Target, the TsaC/SUA5/YrdC subunit of tRNA A37 threonylcarbamoyladenosine synthetase from Thermonema: MIEIVKKLKAANLCLFPSSLGWWLIADSWKKEGIERLKEIKHTLTQKEWVLHIESIGLLSQYVAEVPDIAWDWMEMNQRPLWMKFEQYHCLPEGVEGNDFWISLSKEENWRKLLNRIGHPVIGILLGDTYVLDDTWDAYLPAMTLPKQRHRPDKVHLLNNGTIQSLEKGS

Starting design, a 69-residue minibinder: MSREEFRELARAYHRFQDRIAAELRAAKERGDEDRAYKAELIYRLVRRQFRRGFLSLEILESLIEYYDQ

The two are predicted to dock like this:
């Protein structure tokens, strides 16, 4: 864990495992890392960014109006949940608001990472198998994927709390 | 809120309960554990929001519409 945090804080990219598969992640405070992540994202068919937060209170830092239902939803859901909002503010430098999601981390390794680094990380989901591209220069930790694989729950909320979209899962 | 507004909200909440109960039955009959989990969670979430006075008619209608598909 210490080496991953050092790499991220130095604006390097890291690979990190989850129940959804491998992530390519950058420190949300490091514009250079975010720009490299953005370049890689543009070469992939998946366009989605996910900001990983440790504390639900961080929602109001990035979301202009957090509808009341969002607080309960993130607290109550114990599976991976990606939440998209109508209006963001104070996004990390270099991040575009298109296809931007926020996820409250519930997995122990992710919570330890976020706690140790002291602020959110941003990532793109690669999946169960990834092809390491040497041009990424991403740090690969000595970690393995968990056995369980879930698709994330996804919900898009408007400022007034109405549901713009809700994915049913598998 | 007015008595009329609350009655309209309560009717929408009852319609939602019927819709989410049907969704849960369908998910269980098909053995779809992910659908069943989501339906149960959304039922509990919406009930909590209703009891706390945080629901609007618009929120309920968006959920009913989603489950009508």
């Amino acid at each position: 864990m210490i080496e991953i945090v050092k790499k991220l804080k130095a604006a390097n990219l890291c690979l990190f495992p989850s129940s959804l598969g491998w992530w390519l992640i950058a420190d949300s405070w490091k514009k250079e890392g975010i720009e490299r992540l953005k370049e890689i994202k543009h070469t992939l068919t998946q366009k989605e960014w996910v900001l990983h937060i440790e504390s639900i209170g961080l929602l109001s830092q990035y979301v202009a109006e957090v509808p009341d239902i969002a607080w309960d939803w993130m607290e109550m859901n114990q599976r991976p949940l990606w939440m998209k909002f109508e209006q963001y503010h104070c996004l990390p430098e270099g991040v575009e608001g298109n296809d931007f999601w926020i996820s409250l981390s519930k997995e122990e390794n992710w919570r330890k990472l976020l706690n140790r680094i002291g602020h959110p990380v941003i990532g793109i989901l690669l999946g169960d198998t990834y092809v390491l591209d040497d041009t990424w220069d991403a740090y690969l930790p000595a970690m393995t994927l968990p056995k369980q694989r879930h698709r994330p729950d996804k919900v898009h909320l408007l400022n007034n709390g109405t549901i713009q979209s809700l994915e049913k899962g598998s | 809120m007015s008595r009329e507004e609350f009655r309209e909200l309560a009717r929408a909440y009852h319609r939602f309960q019927d819709r989410i109960a049907a969704e849960l039955r369908a998910a269980k009959e098909r053995g779809d554990e992910d659908r069943a989990y989501k339906a149960e969670l959304i039922y509990r979430l919406v009930r909590r929001q209703f009891r706390r006075g945080f629901l609007s008619l618009e929120i309920l209608e968006s959920l009913i519409e989603y489950y009508d598909q």

The site had a helical part, with nonpolar I69, W73 and M76 among acidic D68, D72 and E75, followed by the N77–R79 loop. A stretch of strand and loop from D153 onward, including G161, T162 and I163, completed it. The binder's second helix lay mainly against the helical part, and its third helix against the strand and loop. Below, residues numbered 66 or lower are the binder's, and higher numbers are the target's.

All structures and binding outcomes here were computed, and none was measured. Each variant was made from, and compared with, the best design up to that point, called the parent.

The first variant was E23D/Y66R. E23, in the first helix, had no lasting target contact, while Y66, in the third, lay against the target's L166 and K168 and hydrogen-bonded to the K168 backbone. The variant was predicted to bind much more weakly, and no reliable complex emerged. Replacing a ring with a positive charge near a lysine was a plausible cause, although E23D could not be excluded.

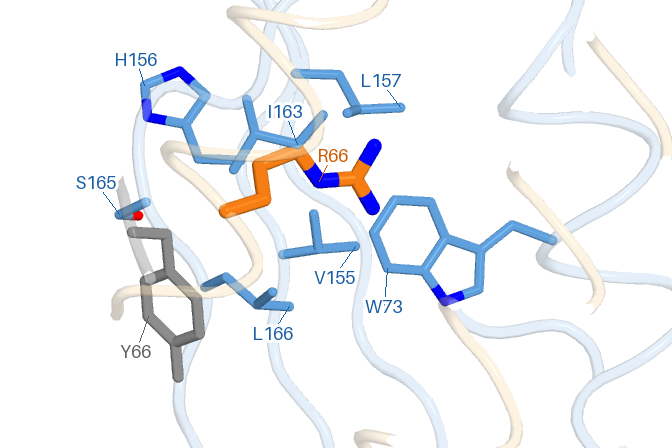
Y66R overlaid on the parent's pose near W73, V155, I163 and L166, with the old side chain gray, the new one orange and target residues blue. Dashes in these pictures mark polar contacts in a single prediction; the text counts only contacts that most of the models share.

F54M/E61A changed F54, which rested against the target's D68 from the loop between the second and third helices, and E61, a third-helix residue away from the interface. Predicted binding became much tighter, and this variant became the parent. M54 still touched D68, and A61 remained out of contact. R52 gained a salt bridge to D68 and L63 reached I69 and W73, though some contacts, including I42 with W73, were lost. Flexible methionine may have let the helices settle better, or alanine may have stabilized its helix.

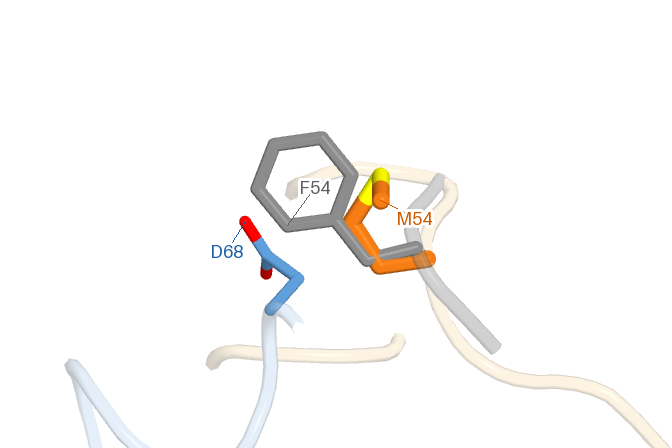
F54M beside the target's D68.

In Q49Y/L63S, second-helix Q49 had hydrogen-bonded to the target's D68 and D72 and touched I69, while L63 had contacted I69, W73 and I163. The pair was predicted to bind far more weakly. Y49 bonded to the I69 backbone instead of the aspartates, S63 only grazed I163, and R52 lost its bridge to D68. Both the polar network and the nonpolar packing appeared to suffer.

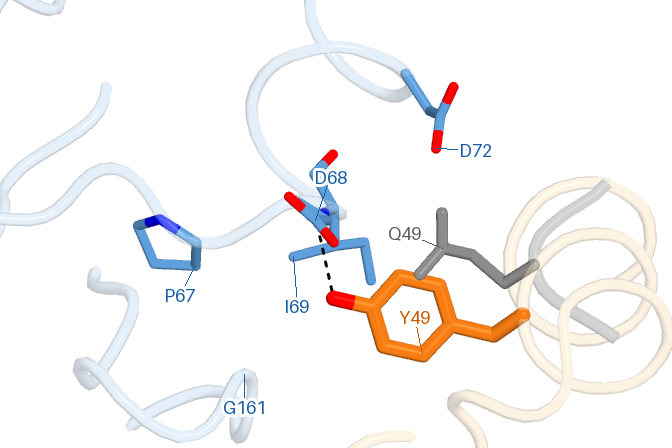
Q49Y with the target's D68, I69 and D72.

E58S/I59T altered neighbors in the third helix, where E58 had brushed the target's N160 and T162 and I59 had rested on G161. Predicted binding was essentially unchanged, so the parent stayed. S58 contacted N160, and T59 hydrogen-bonded to the G161 backbone. A loop with accessible backbone groups could apparently accept small polar partners.

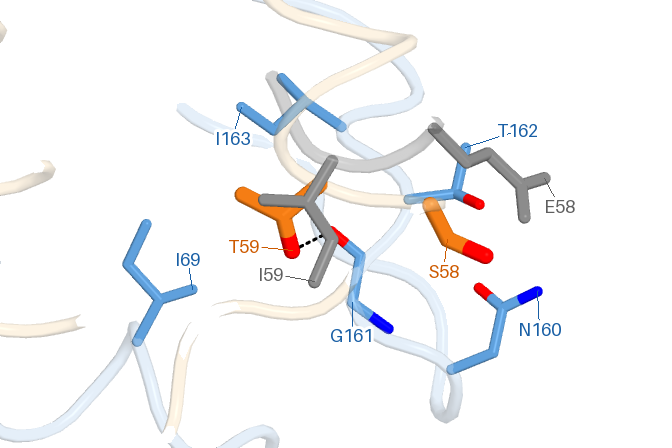
I59T and E58S near the target's N160, G161 and T162.

Next came R52F/L63I. R52, in the second helix, had formed salt bridges with the target's D68 and D72, and L63 had sat against I69, W73 and I163. Much weaker binding was predicted, with no dependable pose. Phenylalanine cannot pair with carboxylates, which made it a likelier cause than the conservative change at 63.

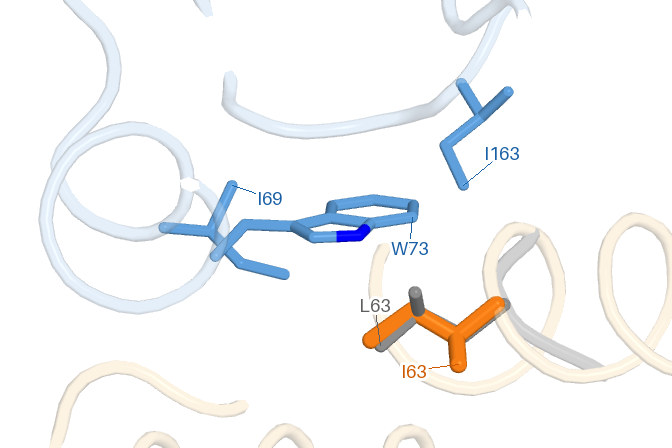
L63I overlaid on the parent's pose, with the target's I69, W73 and I163.

L63V/Y66Q replaced that same leucine along with Y66, which in this parent contacted the target's W73, V155 and I163. The variant was predicted to bind about as tightly as the parent and was not kept. V63 touched only I163, while Q66 lay along I163, S165 and L166 and hydrogen-bonded to the L166 backbone. The new polar contacts may have offset the lost packing against W73.

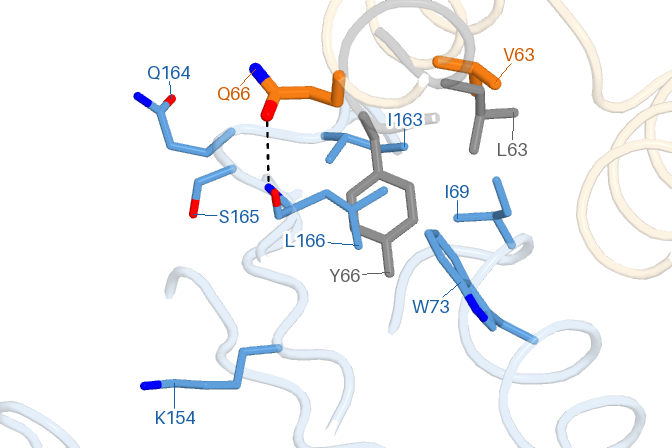
Y66Q and L63V near the target's W73, I163, S165 and L166.

L45I/R52K made two substitutions in the second helix. L45 had touched the target's I69, D72, W73 and M76, and R52 had paired with D68 and D72. This variant was predicted to bind more tightly and became the parent, retaining F54M/E61A. K52 kept both salt bridges, I45 contacted just I69 and W73, and I42 regained W73. The same chemistry in different shapes may have fitted the target helix better, but neither substitution could be credited alone.

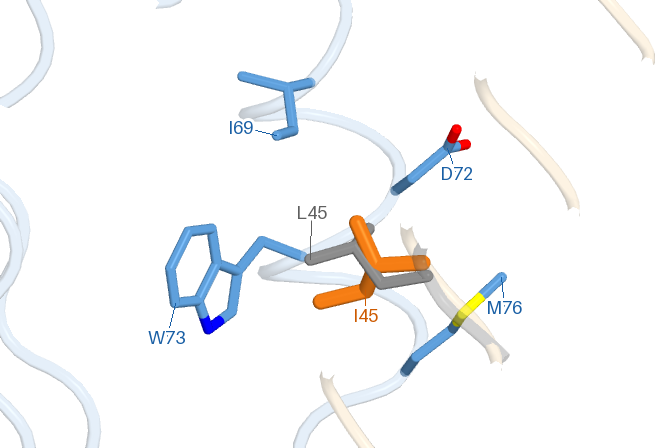
L45I with the target's I69, D72, W73 and M76.

In Y37E/I59L, second-helix Y37 had lain against the target's Q78 and R79 and hydrogen-bonded to their backbone, while I59 had contacted G161 and T162. The prediction was for far weaker binding. E37 formed a salt bridge with R79 but lost the backbone bonds, and L59 moved to I69. A new charge pair evidently did not make up for loosening the hold on both target loops.

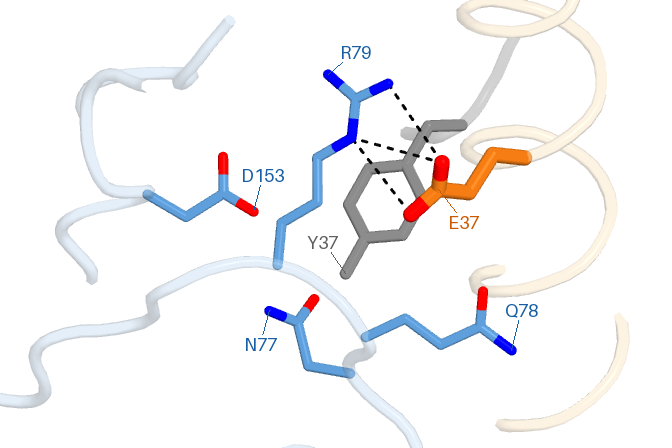
Y37E beside the target's N77, Q78 and R79.

Y37K/K52Y changed the same tyrosine at the Q78–R79 loop, together with the lysine that bridged the target's D68 and D72. The variant was predicted to bind much more weakly. It adopted a different pose, with K37 skimming M76 and Y52 against N160 and T162. Losing anchors toward both ends of the second helix probably allowed the shift.

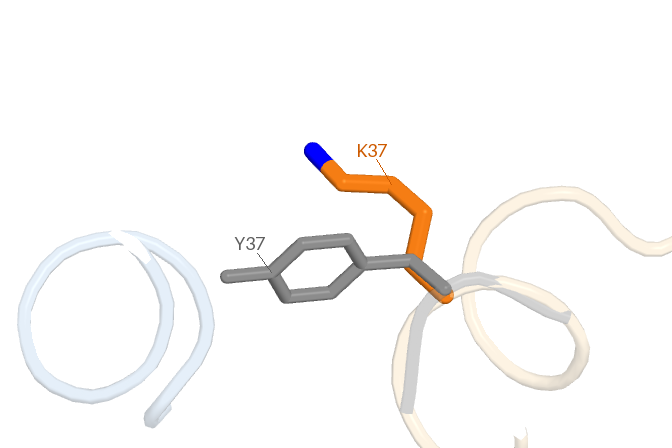
Y37K, with the parent overlaid on the variant's pose and no target residue close enough to be drawn.

Q49H/S62L replaced Q49, the hydrogen-bond partner of the target's D68 and D72, and third-helix S62, which touched T162 and I163 and bonded to the I163 backbone. Predicted binding weakened sharply. H49 kept the bond to D72, but both it and K52 lacked the links to D68. L62 reached W73 and G161 as well, yet had no hydroxyl for the backbone. The extra nonpolar contact seemed a poor exchange for these polar interactions.

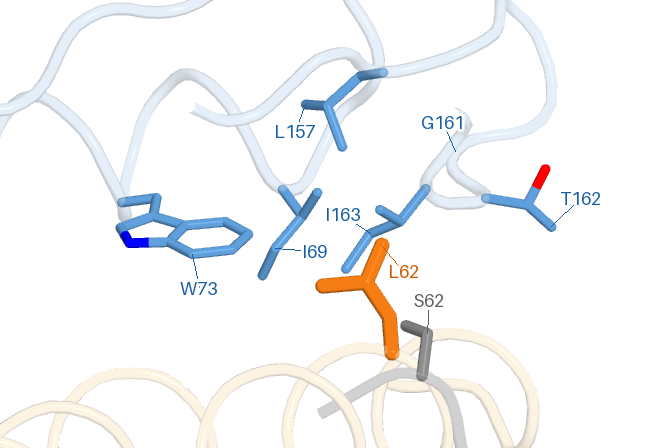
S62L, with the parent overlaid on the variant's pose, near W73, G161, T162 and I163.

Y37W/K52A substituted the tyrosine bonded to the target's Q78–R79 backbone and the lysine paired with D68 and D72. This combination was predicted to bind far more weakly, and its placement was uncertain. Tryptophan kept an aromatic ring but lacked the hydroxyl, and alanine offered the aspartates nothing. Either loss could have contributed.

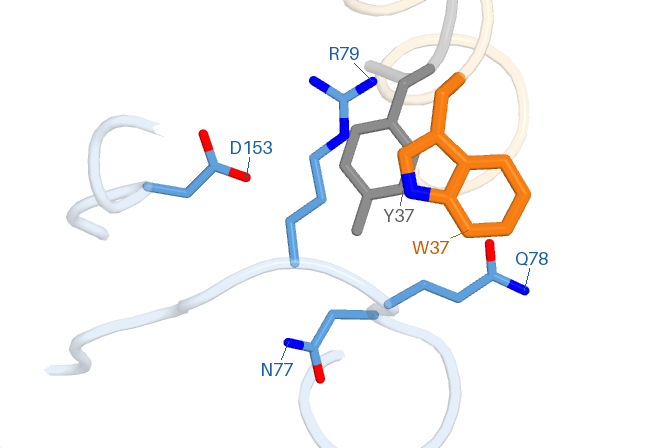
Y37W overlaid on the parent's pose, near the target's N77, Q78 and R79.

In Q49F/L63R, Q49 had bonded to the target's D68 and D72, and L63 now rested against W73 and I163. Binding was predicted to be much weaker, and the complex could not be modelled reliably. Each substitution seemed mismatched to its surroundings, with a nonpolar ring facing acids and a charge facing a hydrophobic patch.

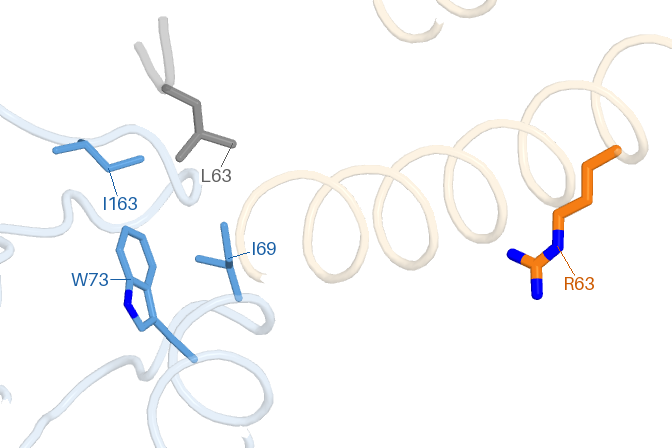
L63R overlaid on the parent's pose, with the target's I69, W73 and I163.

D34Y/M54N changed second-helix D34, which formed a salt bridge with the target's R79, and loop residue M54, which touched D68. The result was far weaker predicted binding. Y34 lay against R79 and G169 and hydrogen-bonded to D153 and E167. N54 still touched D68, but Q49 and K52 lost their links to it. The forfeited charge pairs may have mattered more than the new hydrogen bonds.

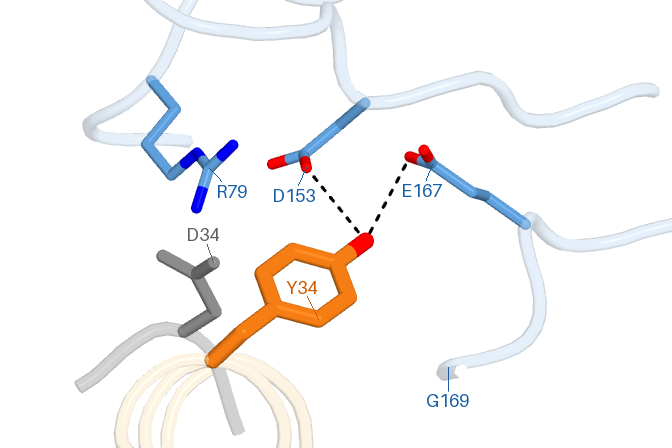
D34Y among the target's R79, D153, E167 and G169.

E23K/I59Q reversed the charge of noncontacting E23 and replaced the isoleucine resting on the target's G161 and T162. The variant was predicted to bind about as well as the parent, which was retained. K23 stayed clear of the target, while Q59 kept both contacts and added a hydrogen bond to the G161 backbone. As with threonine, a polar residue that stayed on this loop seemed acceptable.

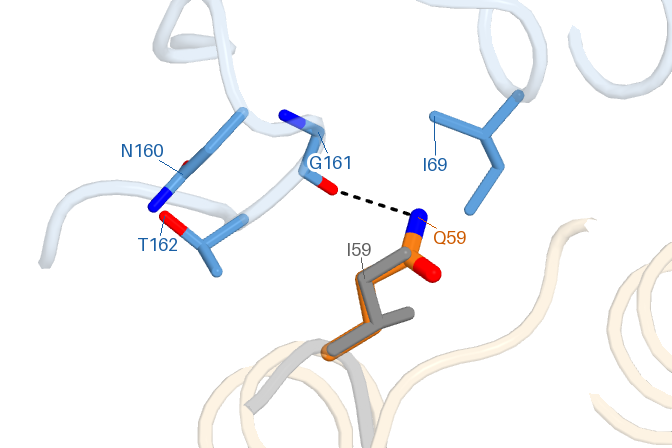
I59Q near the target's N160, G161 and T162.

L41Y/I59L involved second-helix L41, which lay against the target's M76 and N77, and I59 at G161 and T162. Much weaker binding was predicted, without a trustworthy pose. Tyrosine may have been too bulky beside the end of the target helix, although I59L had already appeared in another weakened variant.

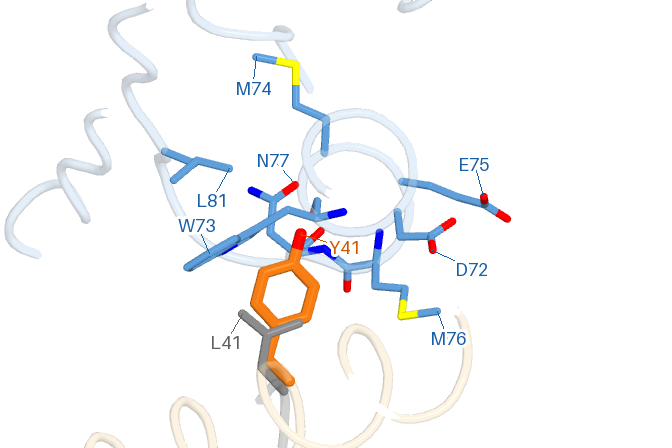
L41Y overlaid on the parent's pose, near the target's W73, M76 and N77.

Q49S/M54G shortened Q49, which reached the target's D68, I69 and D72, and removed the M54 side chain beside D68. This variant was predicted to bind more weakly. S49 made only glancing contact with I69, and G54 had no lasting contact. Serine was probably too short to reach the aspartates, and glycine may also have loosened the loop.

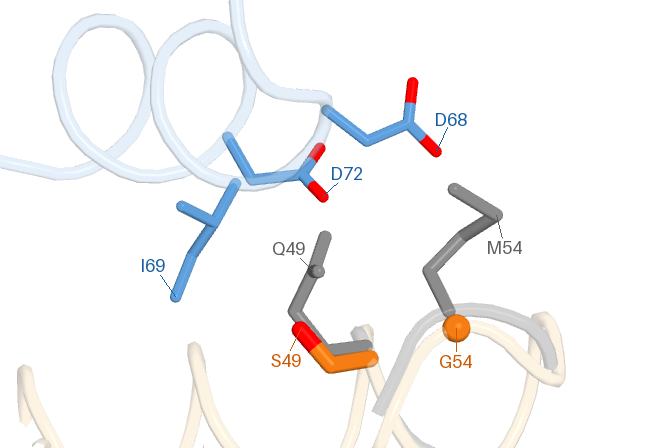
Q49S and M54G near the target's D68, I69 and D72.

In I42K/I59L, second-helix I42 had rested on the target's W73, and I59 on G161 and T162. Predicted binding fell steeply. K42 made no steady contact, and L59 again shifted to I69. Y66 lost W73, while S62 and L63 lost their packing against I163. Leucine at 59 may have displaced the third helix, though I42K also removed nonpolar cover from the tryptophan.

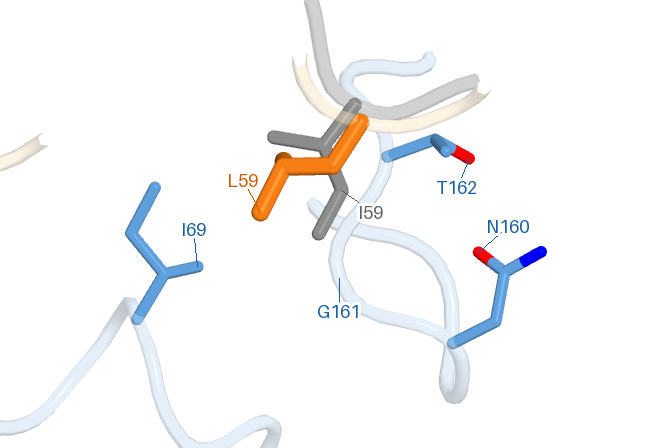
I59L with the target's I69, G161 and T162.

Q49F/Y66N replaced the glutamine bonded to the target's D68 and D72 and the tyrosine contacting W73, V155 and I163. The pair was predicted to bind much more weakly, with no credible pose. Phenylalanine could not supply the hydrogen bonds at 49. Asparagine may also have been too short to make the alternative contacts that glutamine had found at 66.

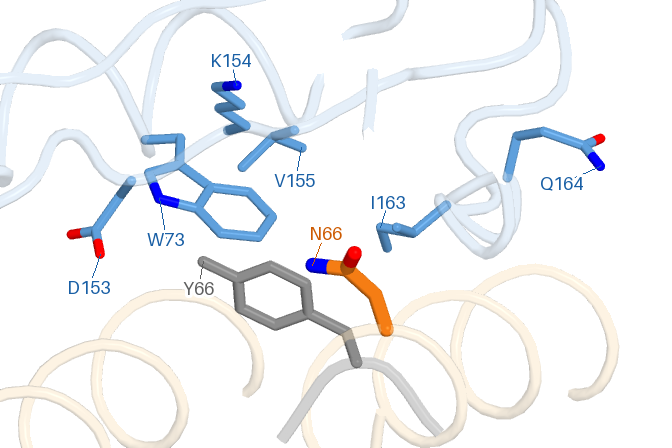
Y66N overlaid on the parent's pose, near the target's W73, V155 and I163.

A39S/M54K changed A39, a second-helix residue outside the interface, and the methionine against the target's D68. Predicted binding was about the same, and the parent stood. S39 made no steady contact, and K54 touched D68 without forming a salt bridge. A long, flexible side chain seemed to serve here with or without a charge.

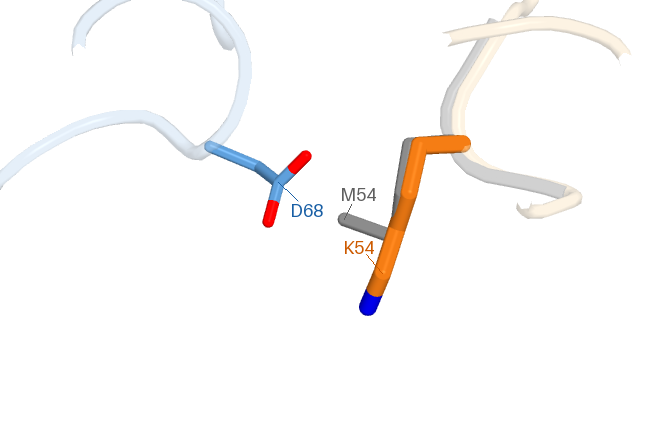
M54K beside the target's D68.

The best design overall carried L45I/R52K/F54M/E61A. It was predicted to bind much more tightly than the starting design, and its interface was modelled with confidence.

Final design: MSREEFRELARAYHRFQDRIAAELRAAKERGDEDRAYKAELIYRIVRRQFRKGMLSLEILASLIEYYDQ

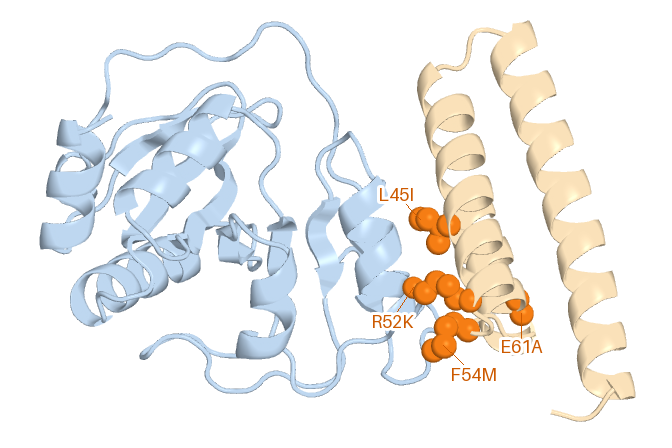
The final complex, with the target pale blue, the binder pale orange and side chains that differ from the start as orange spheres.

Because substitutions came in pairs, the preferences at individual positions remained inferences. At the target's acidic patch, the predictions favored a positive residue at binder position 52 and glutamine at 49, both facing D68 and D72, with R48 pairing with D72 and E75. Every variant that removed the charge at 52 or replaced Q49 was predicted to bind more weakly. Nearby, position 54 did best with long, flexible methionine or lysine.

For the target's I69, W73, M76 and I163, the predictions favored aliphatic side chains at 41, 42, 45 and 63, and disfavored variants adding charge at 42 or 63 or a ring at 41. At the Q78–R79 loop they favored keeping D34 for its salt bridge and Y37 for its backbone hydrogen bonds.

Along the target's G161–I163 stretch, the predictions favored small, hydrogen-bonding S62 and accepted isoleucine, threonine or glutamine at 59, while every variant with leucine there fared badly. Position 66 accepted tyrosine or glutamine. Overall, they favored modest changes of shape that preserved the existing salt bridges and hydrogen bonds, and disfavored trading those interactions for extra bulk.